# Mutations in a 64-residue minibinder against PolX

The target is DNA polymerase/3'-5' exonuclease PolX from Verrucomicrobiota; the chain used may be one domain of it.

Target sequence: MMEKNDIASVLDEIATFMELTGENPFKIRAYSAGARILENMTEDLGEVIASGKLADIPGLGEALVDKITTLRRDGVLPFHQKLKASIPAGLLEVMQIPGSARRRSARSGRSSPSRISRN

Starting design of the binder: PNPEEEALAAMSPEELAEAAEAARDFLNYLLGLVRQGEDTPEMRRLVRRTARRYREIMRRAERQ

A model of the two together, with the target as the first chain:
Amino acid sequence: MMEKNDIASVLDEIATFMELTGENPFKIRAYSAGARILENMTEDLGEVIASGKLADIPGLGEALVDKITTLRRDGVLPFHQKLKASIPAGLLEVMQIPGSARRRSARSGRSSPSRISRN
Amino acid sequence: PNPEEEALAAMSPEELAEAAEAARDFLNYLLGLVRQGEDTPEMRRLVRRTARRYREIMRRAERQ
């Protein structure tokens, strides 16, 4: 069974892949919010799922609840694998995306020193 | 002309339904944070903006 923080990392990676493919910004935010919810959860995730209370948490709609439950149970999510496969392998390599951390490279051009030196 | 309305008008019914569900989920997340004590002017503005966007998506989705 996948641990809570690993599930959160998968949700963040899904949000990153959605951003790369130009997906709906609210879907991106929902997956990122789901990751934050799991990271900040003090309750045992297995108990929350077993009691049916995962769906009661604000921000976790039916789709996210299903995906979290699947990741917890199976350690793999077909939706995630299909989405990852839709990202051209060359694009992943060029951007050096290890499966998360897309946010920092999507920030401003401040990490592009050539902008300053060009002039 | 409203660029947000133009983007919504270009969405398929399936895309609109998915966008509506996602906006609802995100709105509920923000409201949960407010309930837990993150009640700042910035958060209130974000909640209002998200609620307005959700309502617009729902209006379009009902039009089909």

Every structure and binding effect described here is a computer prediction, and nothing has been measured.

## p.Ala22Gly and p.Phe26Tyr

The predicted outcome of p.Ala22Gly with p.Phe26Tyr is a large gain in binding to the target. Both positions are on the binder's helix 2. Ala22 packs on the target's Phe26 and Lys27, while Gly22 only grazes these two and Ala30. The binder's Phe26 sits against the target's Phe26 and Arg29; Tyr26 keeps only the Arg29 contact. Tyrosine stays aromatic and adds a polar hydroxyl, which may suit a place beside arginine, but the thinner contacts do not really explain the gain, and the two mutations are not separated. This design becomes the running best.

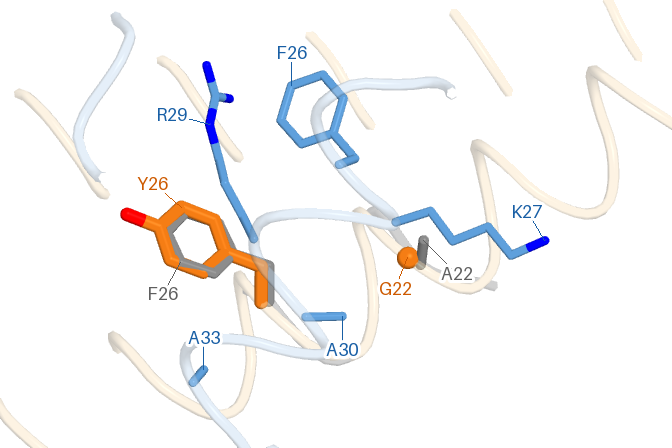
Close-up of p.Phe26Tyr and p.Ala22Gly, with the old side chains in gray, the new ones in orange and the target's Phe26, Lys27, Arg29, Ala30 and Ala33 in blue. These views use one predicted model apiece and draw its polar contacts as dashes; only those that persist from model to model count as bonds in the text.

## p.Ala19Gln and p.Gly32Met

With p.Ala19Gln and p.Gly32Met, predicted binding comes out much weaker than for the running best. In helix 2, Ala19 lightly touches the target's Asn24 and Phe26, and Gly32, further along, brushes Pro58. With the longer side chains in place, the model no longer settles on a docked arrangement, so no new contacts can be read. Both replacements are much bulkier, and crowding at either site could be the cause. The running best stays as it is.

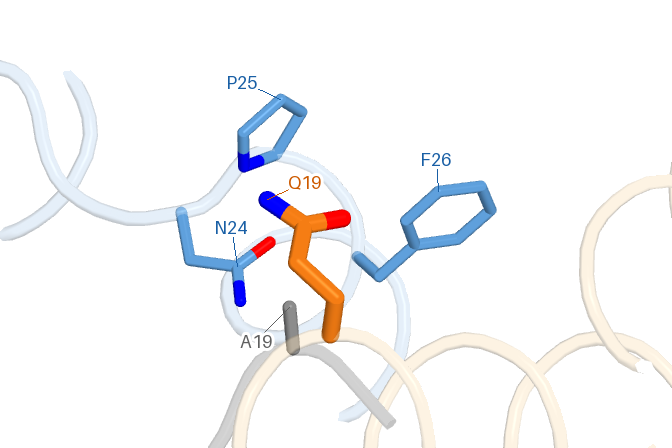
Close-up of p.Ala19Gln beside the target's Asn24, Pro25 and Phe26.

## p.Glu18Leu and p.Ile57Leu

For this binder, p.Glu18Leu together with p.Ile57Leu is predicted to hinder binding severely. Glu18, in helix 2, forms a salt bridge with the target's Lys27, although it also lies near the like-charged Glu23. Ile57, in helix 3, packs on the target's Phe26. The changed design has no reliable docked position. Leucine cannot pair with a lysine's charge, so losing the salt bridge is a plausible reason, though the change at 57 may contribute. The design is set aside.

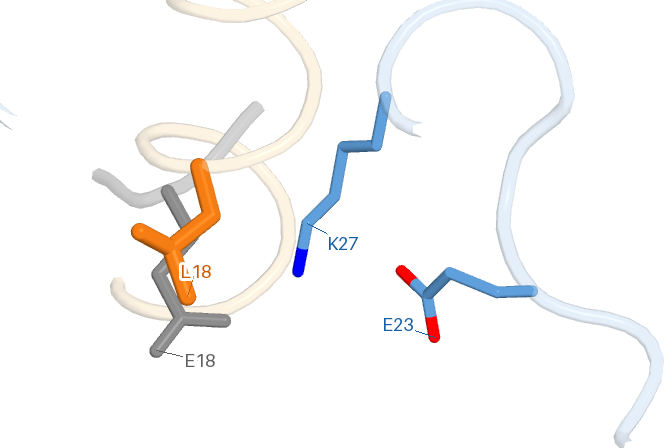
Close-up of p.Glu18Leu near the target's Glu23 and Lys27.

## p.Glu18Trp and p.Tyr29Thr

Relative to the running best, p.Glu18Trp with p.Tyr29Thr is likely, by prediction, to be strongly detrimental to binding the target. Glu18 again gives up its salt bridge with the target's Lys27. Tyr29, later in helix 2, packs on the target's Ala33 and Ile37, two nonpolar residues. No dependable binding mode is predicted for the pair. Threonine is smaller than tyrosine and not aromatic, so it probably covers that greasy patch less well; how much each mutation costs is unknown. The running best does not change.

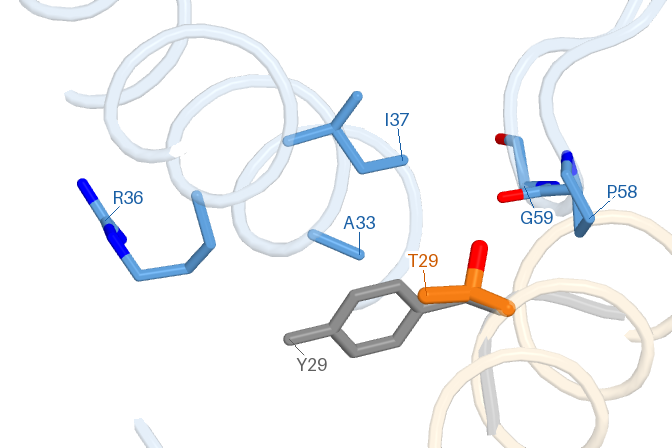
Close-up of p.Tyr29Thr, laid onto the earlier design's pose, with the target's Ala33, Arg36, Ile37, Pro58 and Gly59.

## p.Glu21Gln and p.Tyr29Arg

The predicted outcome of p.Glu21Gln with p.Tyr29Arg is a large loss of binding to the target. Glu21, in helix 2, makes only a glancing contact with the target's Ala63. Tyr29 has the more substantial role, against the target's Ala33 and Ile37. The model cannot place the new design with any certainty. A charged arginine is a poor match for two nonpolar neighbors, which may account for the loss, but the mutations come as a pair. The earlier design is kept.

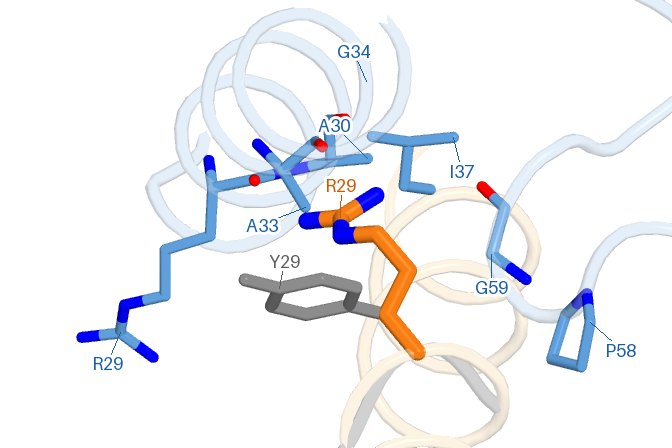
Close-up of p.Tyr29Arg, laid onto the earlier design's pose, with the target's Arg29, Ala30, Ala33, Gly34, Ile37, Pro58 and Gly59.

## p.Met11Arg and p.Glu21Lys

With p.Met11Arg and p.Glu21Lys, predicted binding comes out far weaker than for the running best. Met11 lies in the loop before helix 2 and lightly meets the target's Asn24; Glu21 just reaches the target's Ala63. Once both carry a positive charge, the docked arrangement becomes uncertain. The contacts being replaced are slight, so they do not explain so large a drop. Neither mutation is carried forward.

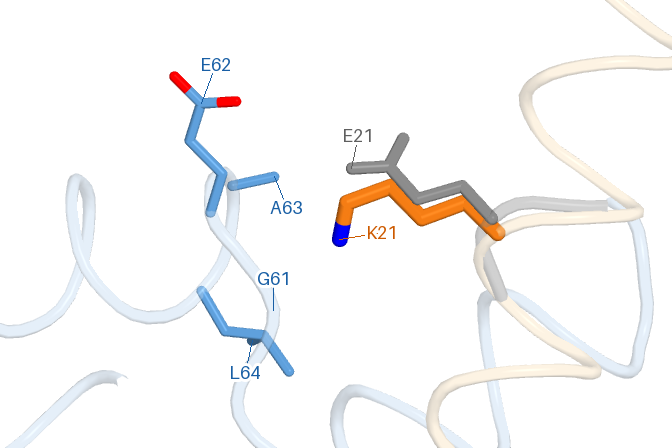
Close-up of p.Glu21Lys, laid onto the earlier design's pose, with the target's Gly61, Glu62, Ala63 and Leu64.

## p.Glu18Ala and p.Ile57Tyr

For this binder, p.Glu18Ala combined with p.Ile57Tyr is predicted to hinder binding badly. Glu18 provides the salt bridge to the target's Lys27, and Ile57 packs on the target's Phe26 from helix 3. The prediction finds no trustworthy pose for the variant. Alanine has no charge to offer Lys27, which is again a likely part of the problem, while the larger, more polar tyrosine at 57 cannot be ruled out. The running best remains in place.

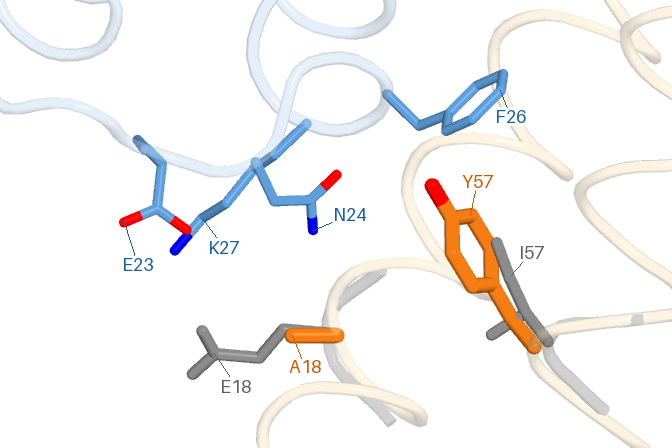
Close-up of p.Glu18Ala and p.Ile57Tyr, laid onto the earlier design's pose, with the target's Glu23, Asn24, Phe26 and Lys27.

## p.Ala19Gln and p.Tyr26Lys

Relative to the running best, p.Ala19Gln with p.Tyr26Lys is likely, by prediction, to be highly detrimental to binding the target. Ala19 makes light contact with the target's Asn24 and Phe26, and the binder's Tyr26 lies against the target's Arg29. With both changed, the modelled complex loses a clear binding mode. Lysine is not aromatic and has the same charge as Arg29, so repulsion there is a reasonable suspicion, with the bulkier Gln19 as a second possible cause. The design is not kept.

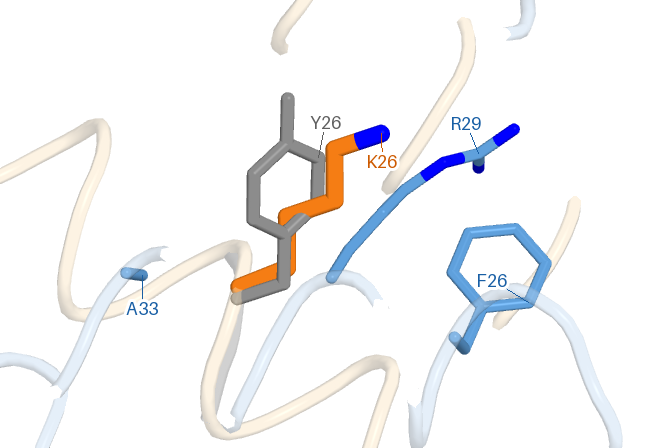
Close-up of p.Tyr26Lys, laid onto the earlier design's pose, with the target's Phe26, Arg29 and Ala33.

## p.Arg53Asn and p.Glu62Ala

The predicted outcome of p.Arg53Asn with p.Glu62Ala is a gain in binding to the target. Both positions are in helix 3. Arg53 packs on the target's Phe26, and the shorter, uncharged Asn53 still does. Residue 62 has no steady contact with the target before or after. The visible differences are elsewhere: the binder's Glu4 now forms a salt bridge with the target's Arg29, and Leu8 and Met11 pack on the target's Phe26. These added contacts fit the gain, though it cannot be assigned to either mutation. This is the new running best.

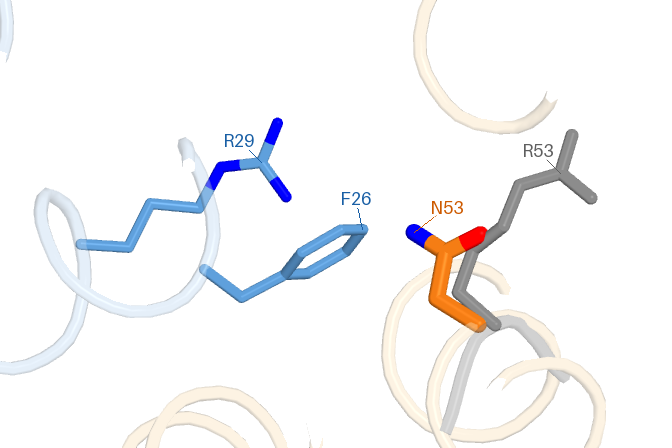
Close-up of p.Arg53Asn with the target's Phe26 and Arg29.

## p.Ala19Phe

With p.Ala19Phe, predicted binding comes out much weaker than for the running best. Ala19 now packs properly on the target's Phe26. Phenylalanine might seem a natural partner for another aromatic residue, yet the model gives no settled pose with it. As the only mutation here, it carries the whole predicted loss. The likely reason is size: the space beside helix 2 seems to suit a small side chain. Ala19 stays.

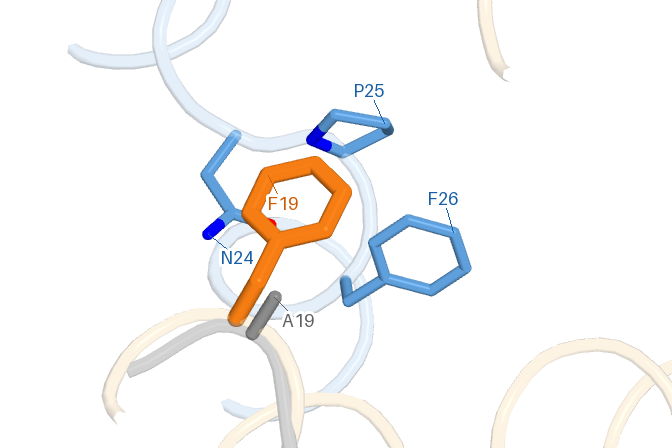
Close-up of p.Ala19Phe, laid onto the earlier design's pose, with the target's Asn24, Pro25 and Phe26.

## p.Glu15Arg and p.Ala19Leu

For this binder, p.Glu15Arg along with p.Ala19Leu is predicted to hinder binding strongly. Glu15, near the start of helix 2, hydrogen-bonds to the target's Asn24 through its backbone, not its side chain. Ala19 packs on the target's Phe26. No firm docking is predicted after the change. Leucine is another large step up from alanine, so crowding at 19 is a fair guess, but Arg15 may also matter. The running best is unchanged.

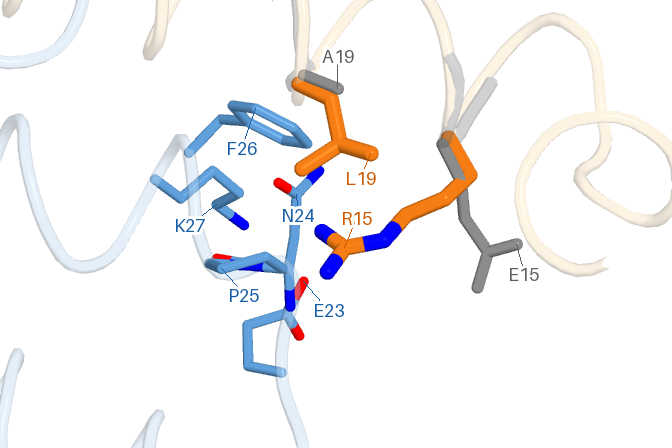
Close-up of p.Ala19Leu and p.Glu15Arg, laid onto the earlier design's pose, with the target's Glu23, Asn24, Pro25, Phe26 and Lys27.

## p.Leu8Ile and p.Pro13Ala

Relative to the running best, p.Leu8Ile with p.Pro13Ala is likely, by prediction, to be beneficial for binding the target. Leu8, in helix 1, packs on the target's Phe26, and Ile8 does the same, keeping a nonpolar side chain against the aromatic ring. Residue 13, at the start of helix 2, has no steady contact with the target in either form. The contacts therefore look alike and do not show where the improvement comes from. Both mutations are carried forward in the new running best.

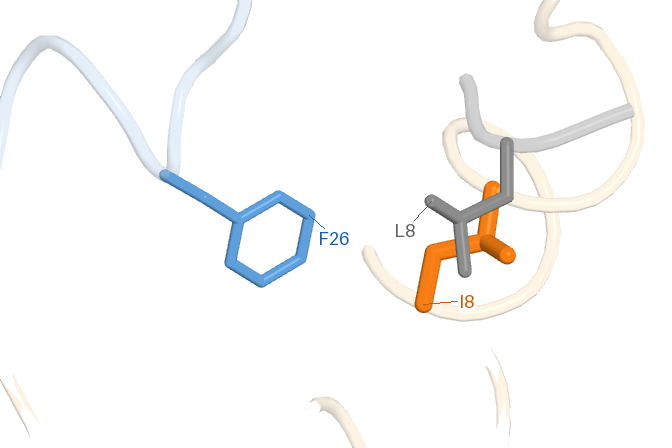
Close-up of p.Leu8Ile against the target's Phe26.

## p.Asp25Tyr and p.Gly32Trp

The predicted outcome of p.Asp25Tyr with p.Gly32Trp is a large loss of binding to the target. In helix 2, Asp25 only skims the target's Ala30, Gly59, Gly61 and Leu64, and Gly32 skims Pro58. Here the new side chains do find partners: Tyr25 packs on the target's Gly59, Leu60 and Gly61, and Trp32 on Pro58. On contacts alone this looks like an improvement, so they leave the loss unexplained. The previous design remains the running best.

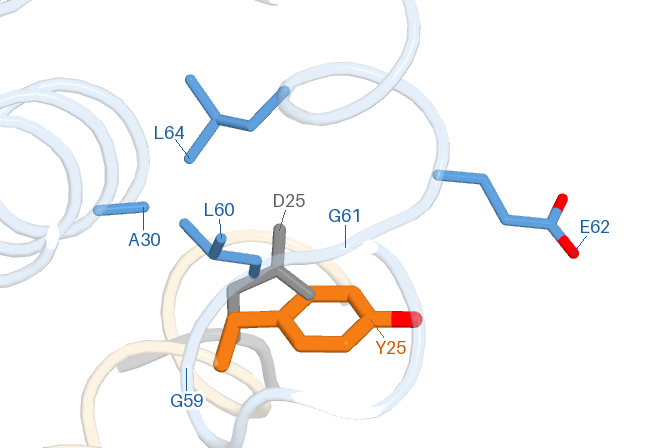
Close-up of p.Asp25Tyr with the target's Ala30, Gly59, Leu60, Gly61, Glu62 and Leu64.

## p.Tyr26Asp

With p.Tyr26Asp, predicted binding comes out far weaker than for the running best. The binder's Tyr26 packs on the target's Arg29 and Ala33. Aspartate could in principle attract Arg29, but the model shows no convincing pose in which it does. This is a single mutation, so the predicted loss belongs to it. The likeliest reason is that a small, charged side chain cannot replace the broad aromatic surface of tyrosine. Tyr26 is retained.

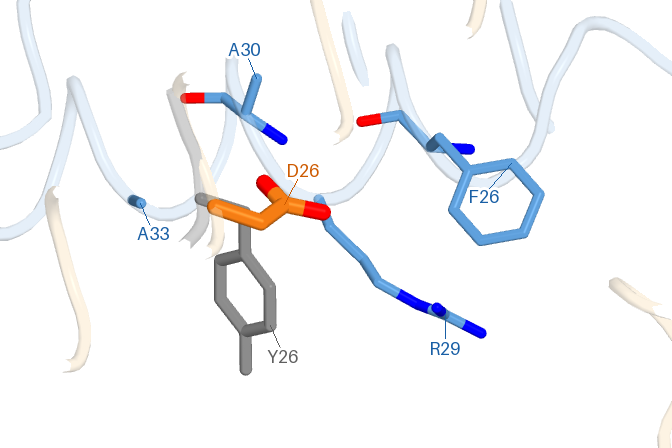
Close-up of p.Tyr26Asp, laid onto the earlier design's pose, with the target's Phe26, Arg29, Ala30 and Ala33.

## p.Glu4Asp

For this binder, p.Glu4Asp is predicted to help binding. Glu4, in helix 1, forms a salt bridge with the target's Arg29. Asp4 keeps that salt bridge and also packs on the target's Phe26. The side chain is shorter but has the same negative charge, and the extra contact probably contributes to the gain, which comes from this mutation alone. The design becomes the running best.

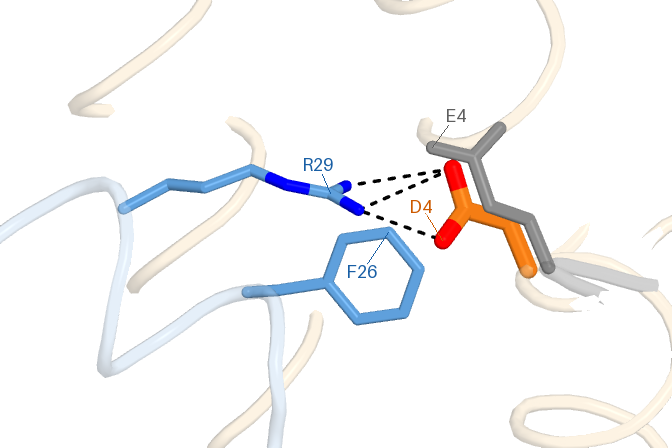
Close-up of p.Glu4Asp with the target's Phe26 and Arg29.

## p.Ile8Gly and p.Ala19Asn

Relative to the running best, p.Ile8Gly with p.Ala19Asn is likely, by prediction, to be severely detrimental to binding the target. Ile8 packs on the target's Phe26, while Gly8 has no steady contact. Ala19 also packs on Phe26; Asn19 instead packs on and hydrogen-bonds to the target's Asn24. Asp4 loses both its salt bridge with Arg29 and its contact with Phe26, and Met11 leaves Phe26 too. The new hydrogen bond apparently does not make up for these losses. The running best stands.

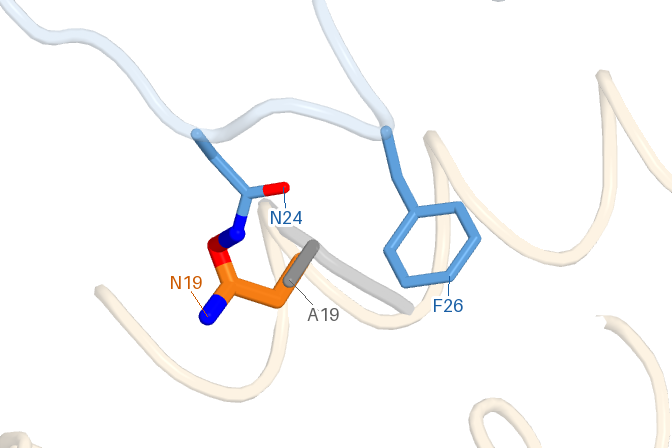
Close-up of p.Ala19Asn with the target's Asn24 and Phe26.

## p.Ala19Val and p.Asn28Ala

The predicted outcome of p.Ala19Val with p.Asn28Ala is a large loss of binding to the target. Ala19 packs on the target's Phe26, and Asn28, further along helix 2, packs on Pro58. The altered design has no well-defined pose. Valine is only modestly larger than alanine, but even that may be too much at 19; the smaller Ala28 may also give up contact with Pro58. The pair does not show which matters more, and neither is kept.

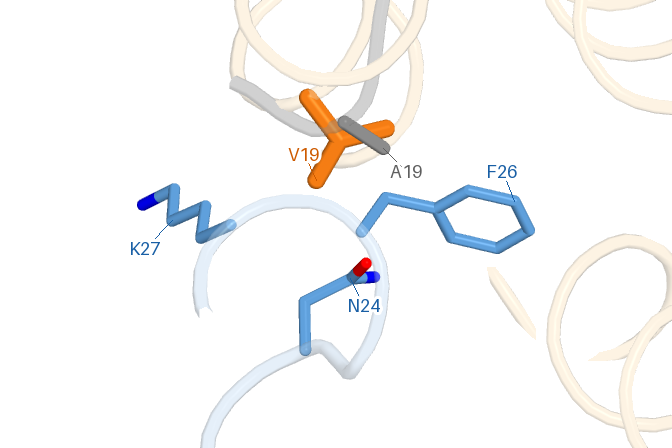
Close-up of p.Ala19Val with the target's Asn24, Phe26 and Lys27.

## p.Glu15Val and p.Glu21Tyr

With p.Glu15Val and p.Glu21Tyr, predicted binding comes out much weaker than for the running best. Glu15 hydrogen-bonds to the target's Asn24 through its backbone, and Glu21 has no steady contact with the target in the current pose. The variant's placement is too uncertain to interpret. Since neither original side chain has a clear role at the interface, the contacts do not explain the loss. The running best is unchanged.

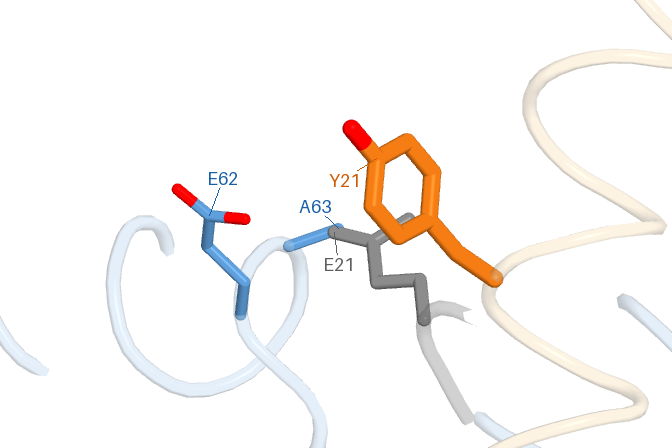
Close-up of p.Glu21Tyr near the target's Glu62 and Ala63.

## The final design

The overall best is the p.Glu4Asp design, which also carries p.Leu8Ile, p.Pro13Ala, p.Ala22Gly, p.Phe26Tyr, p.Arg53Asn and p.Glu62Ala. It is predicted to bind far better than the starting design.

Final sequence: PNPDEEAIAAMSAEELAEAAEGARDYLNYLLGLVRQGEDTPEMRRLVRRTARNYREIMRRAARQ

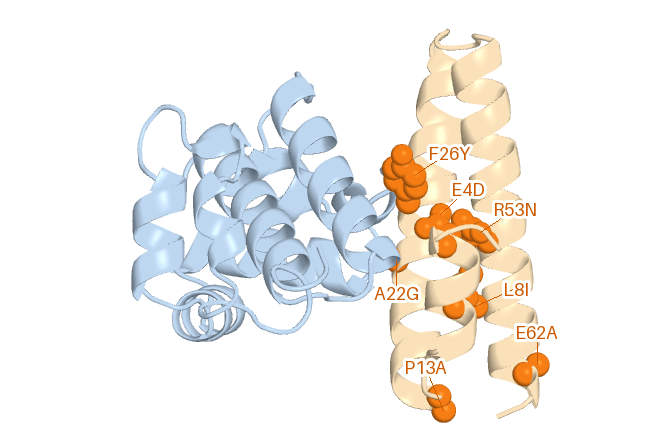
The whole final complex, with the target in pale blue, the binder in pale orange and the side chains that differ from the start as orange spheres.

## What this target wants from a binder

The predictions favor a binder that surrounds the target's Phe26. In the final design, Asp4, Ile8, Met11, Ala19, Ala23, Asn53 and Ile57 all pack on it. Position 8 appears to want a nonpolar side chain, and position 19 a small one: Phe19 fails by itself, and Gln, Leu, Asn and Val all appear in losing pairs. Ile57 is best left alone, although its replacements were only tried alongside changes at 18.

Charge matters around this center. A short acidic residue at position 4 suits the target's Arg29, and a glutamate at 18 suits Lys27. Every uncharged replacement at 18 coincides with a large predicted loss, but never as a single mutation. Position 26 favors an aromatic residue beside Arg29 and Ala33; aspartate fails there alone, and lysine fails in a pair. Tyr29 seems to fill a similar role against the nonpolar Ala33 and Ile37, with the same caution about paired mutations.

Bulk at 19 is the clearest thing to avoid. Large side chains at 32, changes at 15 or 21, and loss of Asn28 also look risky, though none was tested alone. Extra contacts are no guarantee either, as the pair at 25 and 32 shows.